# A minibinder against a DUF86 domain-containing protein

The target is a DUF86 domain-containing protein from unclassified Betaproteobacteria.

Target sequence: MEFDVEVVEARLRELSRRLDRVAARKPRSLRQLAADEDLQDILSRNLELAVQACVDVAAHLCGAYGVVPATAGEAFEVLGKRGVVSRPLATRLKRAVGFRNVLAHEYVEVDWKIVMRVIRSDTRDLTAFGKAMLALVERARRKPLL

Starting binder: GREELKEQAREFRRQLRFLERRMRPLSREAQELLAQYYDIEDSPDSDSEESRRRKEELDEDLEVVFAELEFFFPVYEAIKRLLRRLERELAQ

Structure prediction before any mutation:
């Protein structure tokens, strides 16, 4: 598989930056999160951008396979089918993409109890994706394709 | 002119209301399904065969709901951005 290593690395730096901002603002309690609109906005925005960084990598890799995914979720499905990430991780990443859309506050009443749980599971899954992509980049640099 | 811009803004508002009517129940359903999923994950019997089957069913339902939201979301955000730009122009 041939892909632009620098594009992937730039997106992974963005992912790391966004996950750090989420971790730095981890809510102490549901009560704190539900009452603090600034905290809500910071967590939602950085989680959204973290997911987008992973989507950008997945779409880029799909291009290397000659596939143009119709949706972000489809991009992760392709990577799971190709064995780039495990199928269970691909499924969880599709779920993270789906929840990104729920966090659009303007047309939905957000259940912040659910958001607290999602932050933990998505942070774990996005980190796992980043680690898988770093391993992929490292292999690409050690085994140049002709 | 200005009257044409006002008509476009009204059209964008109509499109947003239509999309919100589709997306709002989907977003509520997604949150309800996630609540059930995580309630099972947090239970003492989360690894039982019954719990695994229920999580698989919820995951399938979530996939459908999220796919529908993924279809609408980029269009909704694009129209929101266009409307904001147009409203700023009309405020001048």
């Amino acid at each position: 598989m041939e892909f632009d290593v620098e594009v992937v690395e730039a997106r992974l730096r963005e992912l790391s930056r966004r996950l750090d901002r989420v971790a730095a603002r981890k809510p102490r309690s549901l009560r704190q999160l539900a009452a603090d609109e600034d905290l809500q906005d910071i967590l939602s925005r950085n989680l959204e951008l973290a997911v987008q960084a992973c989507v950008d990598v997945a779409a880029h890799l799909c291009g290397a396979y000659g596939v143009v995914p119709a949706t972000a979720g489809e991009a992760f499905e392709v990577l799971g089918k190709r064995g780039v990430v495990s199928r269970p991780l691909a499924t969880r990443l599709k779920r993270a993409v789906g929840f990104r859309n729920v966090l659009a506050h303007e047309y939905v009443e957000v259940d912040w109890k659910i958001v607290m749980r999602v932050i933990r599971s998505d942070t774990r899954d996005l980190t796992a994706f980043g680690k898988a992509m770093l391993a992929l980049v490292e292999r690409a640099r050690r085994k140049p394709l002709l | 002119g200005r009257e044409e811009l006002k008509e476009q803004a009204r059209e964008f508002r109509r499109q947003l209301r239509f999309l919100e009517r589709r997306m709002r129940p989907l977003s509520r359903e997604a949150q309800e399904l996630l609540a059930q999923y995580y309630d099972i994950e947090d239970s003492p019997d989360s690894d039982s065969e019954e719990s695994r089957r229920r999580k698989e069913e919820l995951d399938e339902d979530l996939e459908v709901v999220f796919a529908e939201l993924e279809f609408f979301f980029p269009v909704y955000e694009a129209i929101k951005r266009l409307l904001r730009r147009l409203e700023r122009e009309l405020a001048q």

Every structure and binding outcome here comes from computation rather than experiment.

## Along the binder's first helix

The variant carrying Y38F and E77D is predicted to improve binding relative to the starting design. Without its hydroxyl, the ring at 38 still packs on the target's R117 and V118 and adds S121, while the shorter D77 gives up a marginal contact. Either replacement could be responsible, and both pass into the new parent.

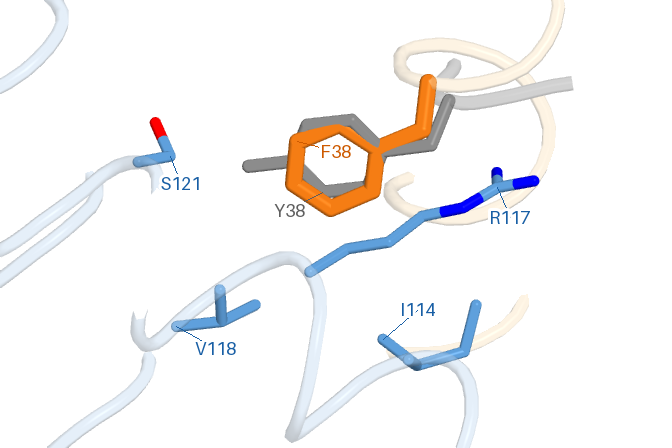
Y38F beside the target's I114, R117, V118 and S121, with the old side chain gray, the new one orange and target residues blue. Here and below, any dashes link polar atoms that lie close in one sampled model; some don't hold up in repeat predictions, and the text doesn't count them.

For S27M, A30F and D59H, the computed verdict is destabilizing. M27 and F30 add packing around the target's V102, but on the second helix H59 trades a salt bridge with target R95 for packing alone. The lost charge pair may outweigh the extra bulk, or the bulk may itself fit poorly.

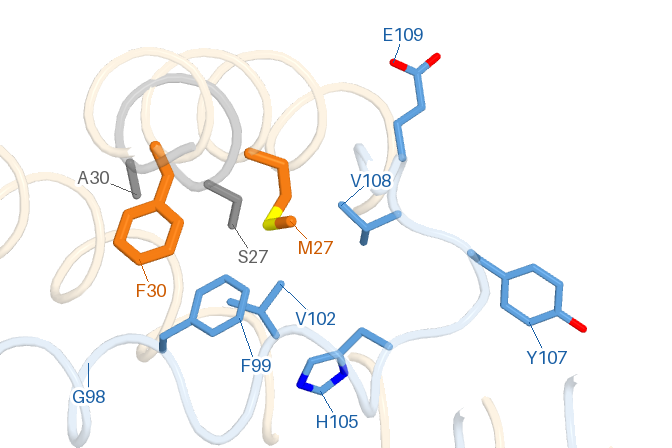
S27M and A30F with the target's F99, V102 and V108.

Swapped into the parent, M23E, R24H and Q31K sharply impair predicted binding. Positions 23 and 24 stay on the target's Y107, with E23 even adding a hydrogen bond. K31, however, loses the glutamine's hydrogen bonds to the backbone of target E109 and D111. That is the likeliest cost, since an amide can both donate and accept, whereas lysine only donates.

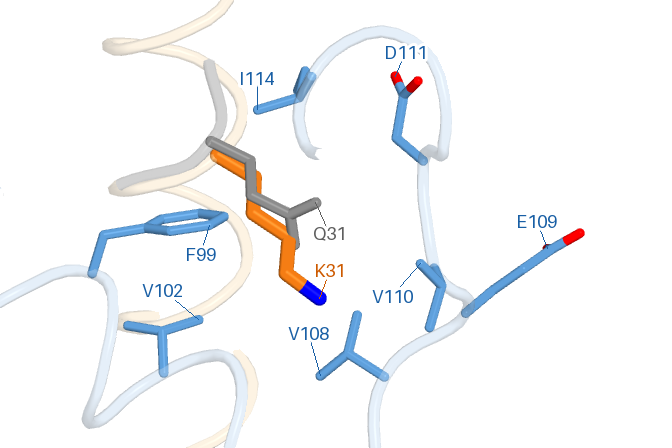
Q31K near the target's loop residues V108 to D111.

## The second helix, facing the target's G98 to H105

What E20V, F66Q and K80R do to modelled binding is reduce it. V20 still rests on the target's Y107, and R80 loses only a faint contact. Q66 stays over target G98 and F99 but leaves R95. Glycine has no side chain, so it exposes a flat patch of helix that a ring probably covers better than a polar amide does.

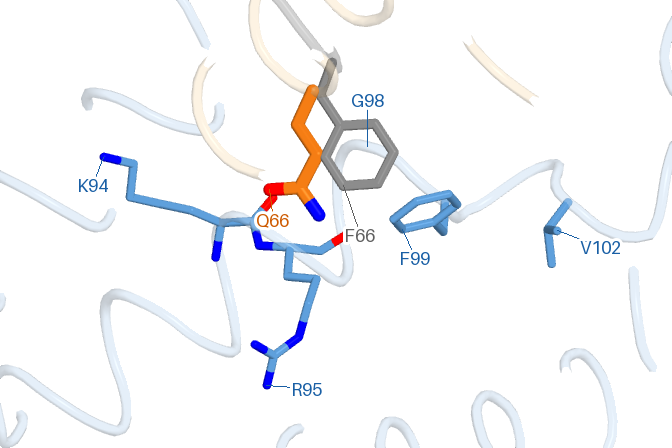
F66Q opposite the target's R95, G98 and F99.

The D39N, F66I and E70S variant is also computed to be destabilizing. Position 39 makes no steady contact either way, and S70 sheds only glancing ones. I66, like the glutamine, keeps the target's G98 and F99 but misses R95, hinting that hydrophobicity alone cannot stand in for the ring.

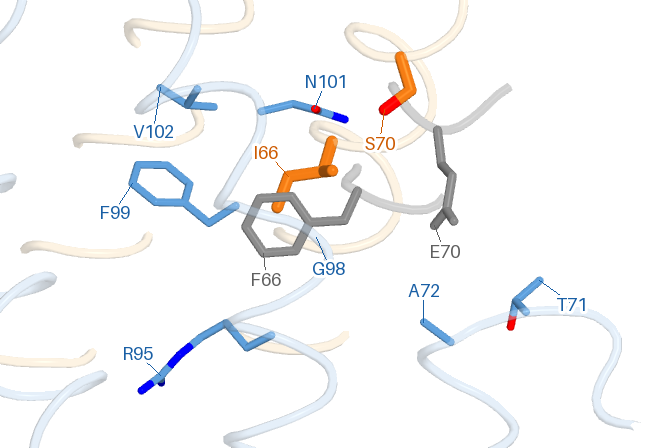
F66I and E70S with the target's T71, G98, F99 and N101.

Introducing R24M and F66Y leaves predicted binding essentially unchanged. Y66 retains the phenylalanine's contacts and adds the target's V102, while M24 loosens its hold on target Y107. Tyrosine looks tolerable at 66, though a gain and a loss could be cancelling. The parent stays as it is.

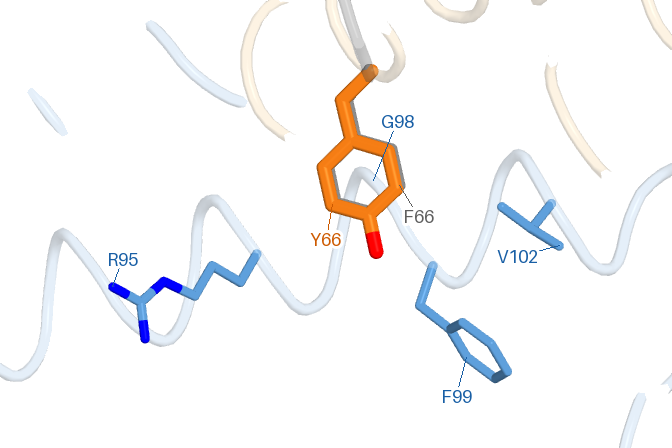
F66Y against the target's R95, G98, F99 and V102.

The effect of A35G, R53A and F73Y on modelled binding is to improve it, and all three carry forward. Y73 packs on the target's N101 and H105 just as phenylalanine did, G35 largely withdraws from target I114, and position 53 makes no steady contact. Binder Y37 and E70 gain hydrogen bonds to the target, but the replaced residues' own contacts don't explain the improvement.

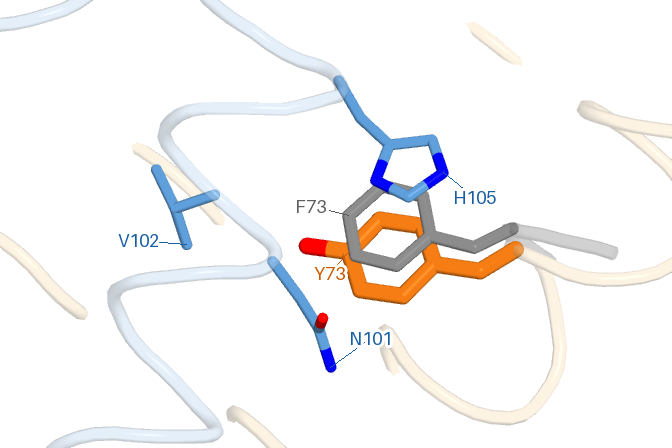
F73Y beside the target's N101, V102 and H105.

## Around the target's K94 and R95

With S27A, Y37I and D61E, the computed verdict is stabilizing, making this variant the parent. A27 packs on the target's V108 rather than E106, a sensible partner for a methyl group. I37 gives up the tyrosine's hydrogen bond to target R95, and binder E41 forms a salt bridge with that arginine, perhaps because it now has room. E61 has no steady target contact.

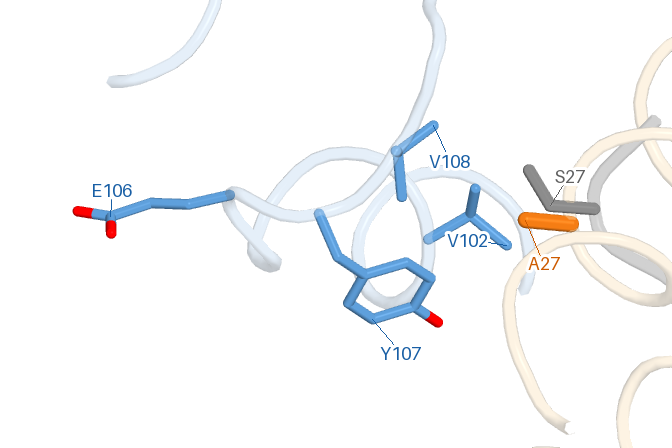
S27A near the target's V102, E106 and V108.

Placed in this parent, A30Y, I37D and D59Y severely impair predicted binding. Y59 loses the salt bridge to the target's R95, although D37 supplies another. Y30 packs on target G98, F99 and V102, and binder F66 loses the latter two. A large residue at 30 apparently competes for surface that F66 already covers.

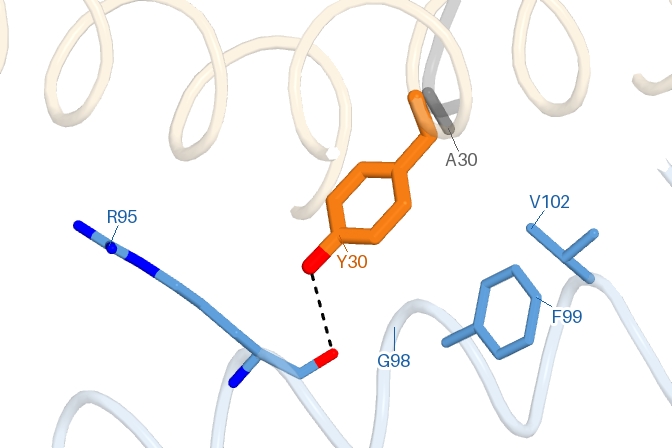
A30Y among the target's R95, G98, F99 and V102.

S46G, E63L and E68Q do essentially nothing to modelled binding, and are not kept. Neither loop position 46 nor position 68 has a steady target contact. L63 exchanges a salt bridge with the target's K94 for packing on it, while binder R84 picks up a bridge to target E106. The K94 pairing therefore seems dispensable.

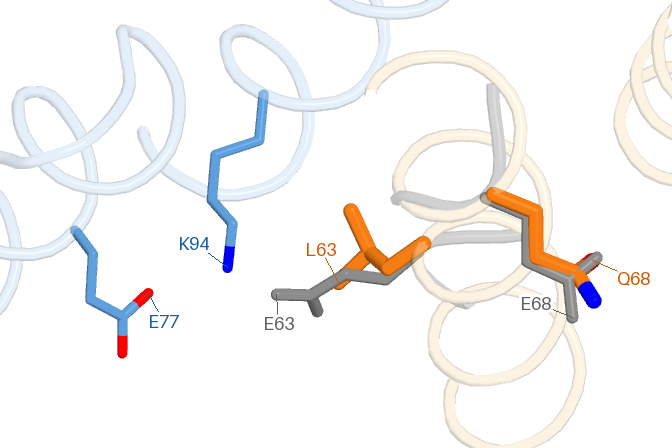
E63L and E68Q with the target's E77 and K94.

## The binder's rings at 66, 38 and 73

The F66M, D77Q and K80V variant is computed to be strongly destabilizing. M66 holds only the target's G98, letting go of F99 and V102. The parent's D77 hydrogen-bonds to target H105 and its K80 pairs with target E106, and both links vanish. With three attachments along the second helix weakened together, none can take the blame alone.

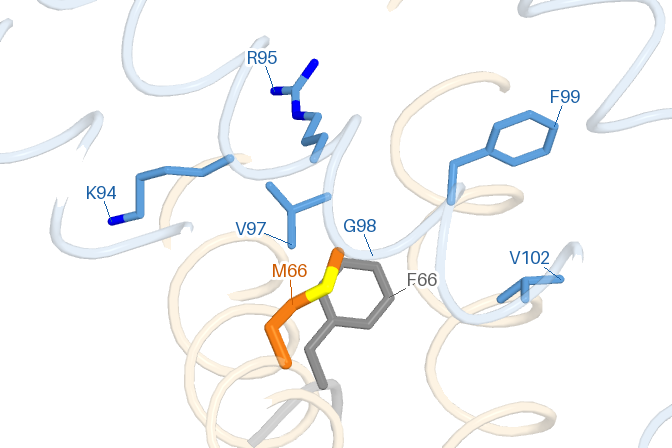
F66M opposite the target's G98, F99 and V102.

Built into the parent, F38K and D59G greatly weaken predicted binding. K38 keeps the packing on the target's R117 and V118 and adds hydrogen bonds, but brings positive charge next to an arginine. G59 removes one salt bridge to target R95, and the one from binder E41 goes too. Poorer charge matching at both sites is a plausible cause.

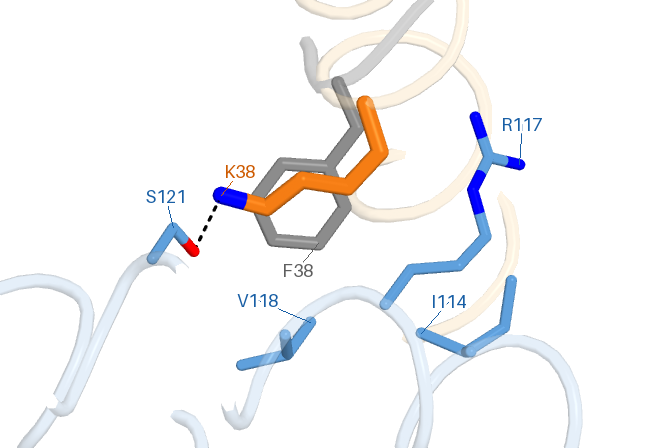
F38K beside the target's I114, R117, V118 and S121.

What F38H, D42E and Y73M do to modelled binding is reduce it sharply. H38 keeps the same partners with a smaller, more polar ring. The parent's D42 bridges the target's R117 and R120, whereas E42 holds only R117. M73 still packs on target N101 and H105, but lacks the hydrogen bond that Y73 makes, in this parent, to the target's V102 backbone.

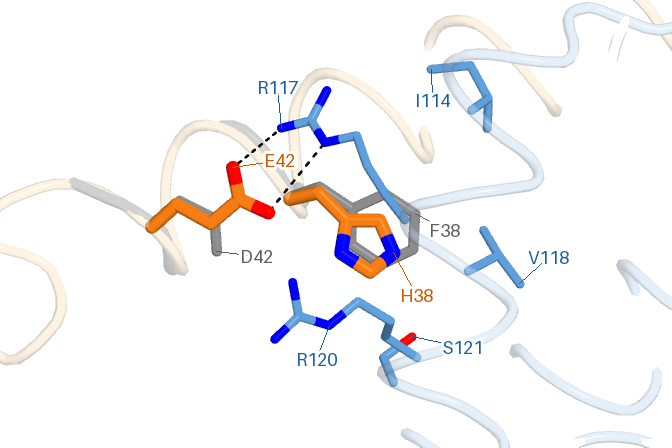
F38H and D42E with the target's R117, V118 and R120.

For G35M, F38L and Y73F, the computed verdict is destabilizing. M35 adds packing on the target's K113, I114 and R117, but L38 no longer reaches target V118. F73 keeps its packing and loses the backbone hydrogen bond. This suggests the hydroxyl is useful, though the accompanying replacements prevent a clean test.

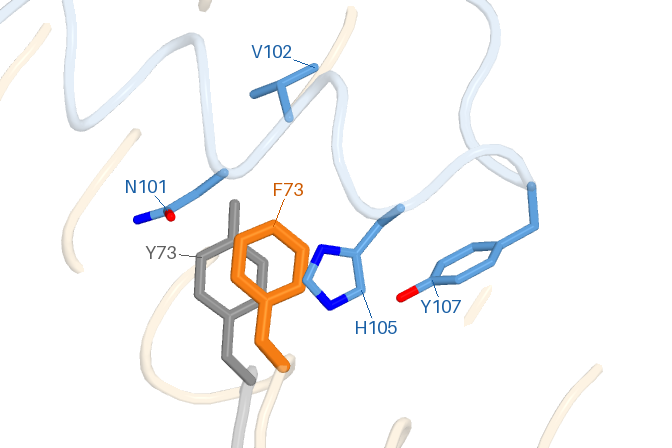
Y73F near the target's N101, V102 and H105.

## The target's E106–D111 loop and nearby arginines

Swapping in Q31R, F38R and D59W drastically impairs predicted binding. No reliable bound arrangement emerges, so the new contacts cannot be read. The variant removes the amide that grips the target's loop, the ring on its V118 and an acid paired with its R95. It also adds positive charge facing an arginine-rich surface.

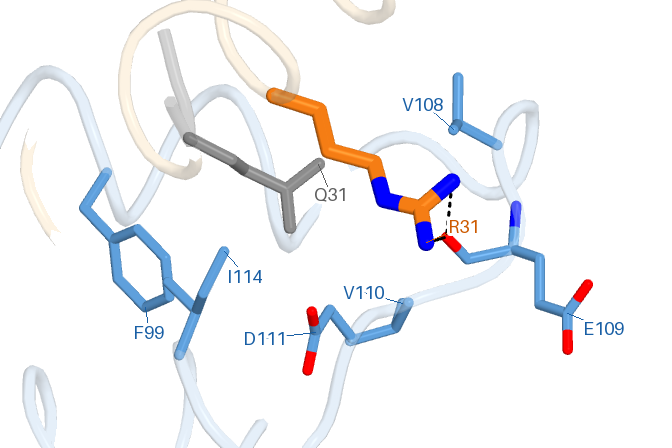
Q31R with the target's F99, E109, D111 and I114.

R24Y, I37W and D42I reduce modelled binding by a wide margin. Y24 packs on the target's E106 and E109 but loses the hydrogen bond to its Y107 backbone. I42 cannot pair with target R117 or R120. W37 packs on target R95, which loses its salt bridges to binder E41 and D59, so the indole may be obstructing those acids.

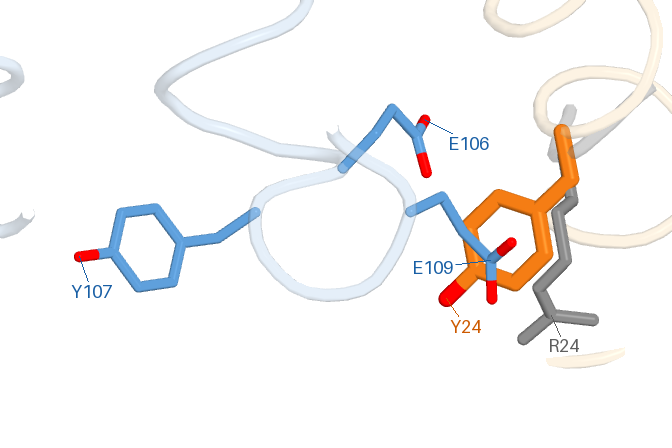
R24Y beside the target's E106, Y107 and E109.

## What this target wants

The best design carries S27A, A35G, Y37I, Y38F, R53A, D61E, F73Y and E77D. It is predicted to bind far better than the start, with a confidently modelled interface.

Final binder: GREELKEQAREFRRQLRFLERRMRPLAREAQELLGQIFDIEDSPDSDSEESRARKEELDEELEVVFAELEFFYPVYDAIKRLLRRLERELAQ

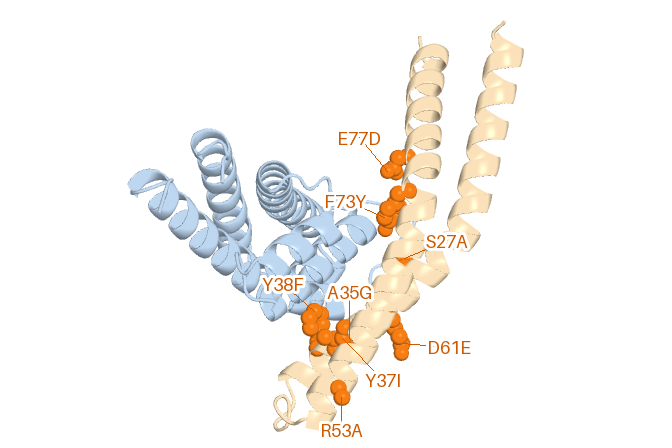
The final complex, target pale blue and binder pale orange, with side chains that differ from the start as orange spheres.

Because replacements always came in groups, each position's preference is an inference. The predictions favor three aromatic anchors on the binder: phenylalanine at 38 on the target's R117 and V118, phenylalanine or possibly tyrosine at 66 over its G98, F99 and V102, and tyrosine at 73 against its N101 and H105. Binder L34 adds hydrophobic packing on target F99 and I114.

They also favor acids at binder positions 41, 42 and 59, facing the target's R95, R117 and R120. Along the target's loop, they favor glutamine at 31 for backbone hydrogen bonds, with binder R24, D77 and K80 supplying further polar links and M23 and Y76 packing on target Y107.

The things to avoid are bulk at binder positions 27 and 30, positive charge at 31 or 38, a non-aromatic residue at 66, and loss of the acid at 42 or 59. Added packing repeatedly fails to rescue predicted binding when these rings, charge pairs and backbone hydrogen bonds are disturbed.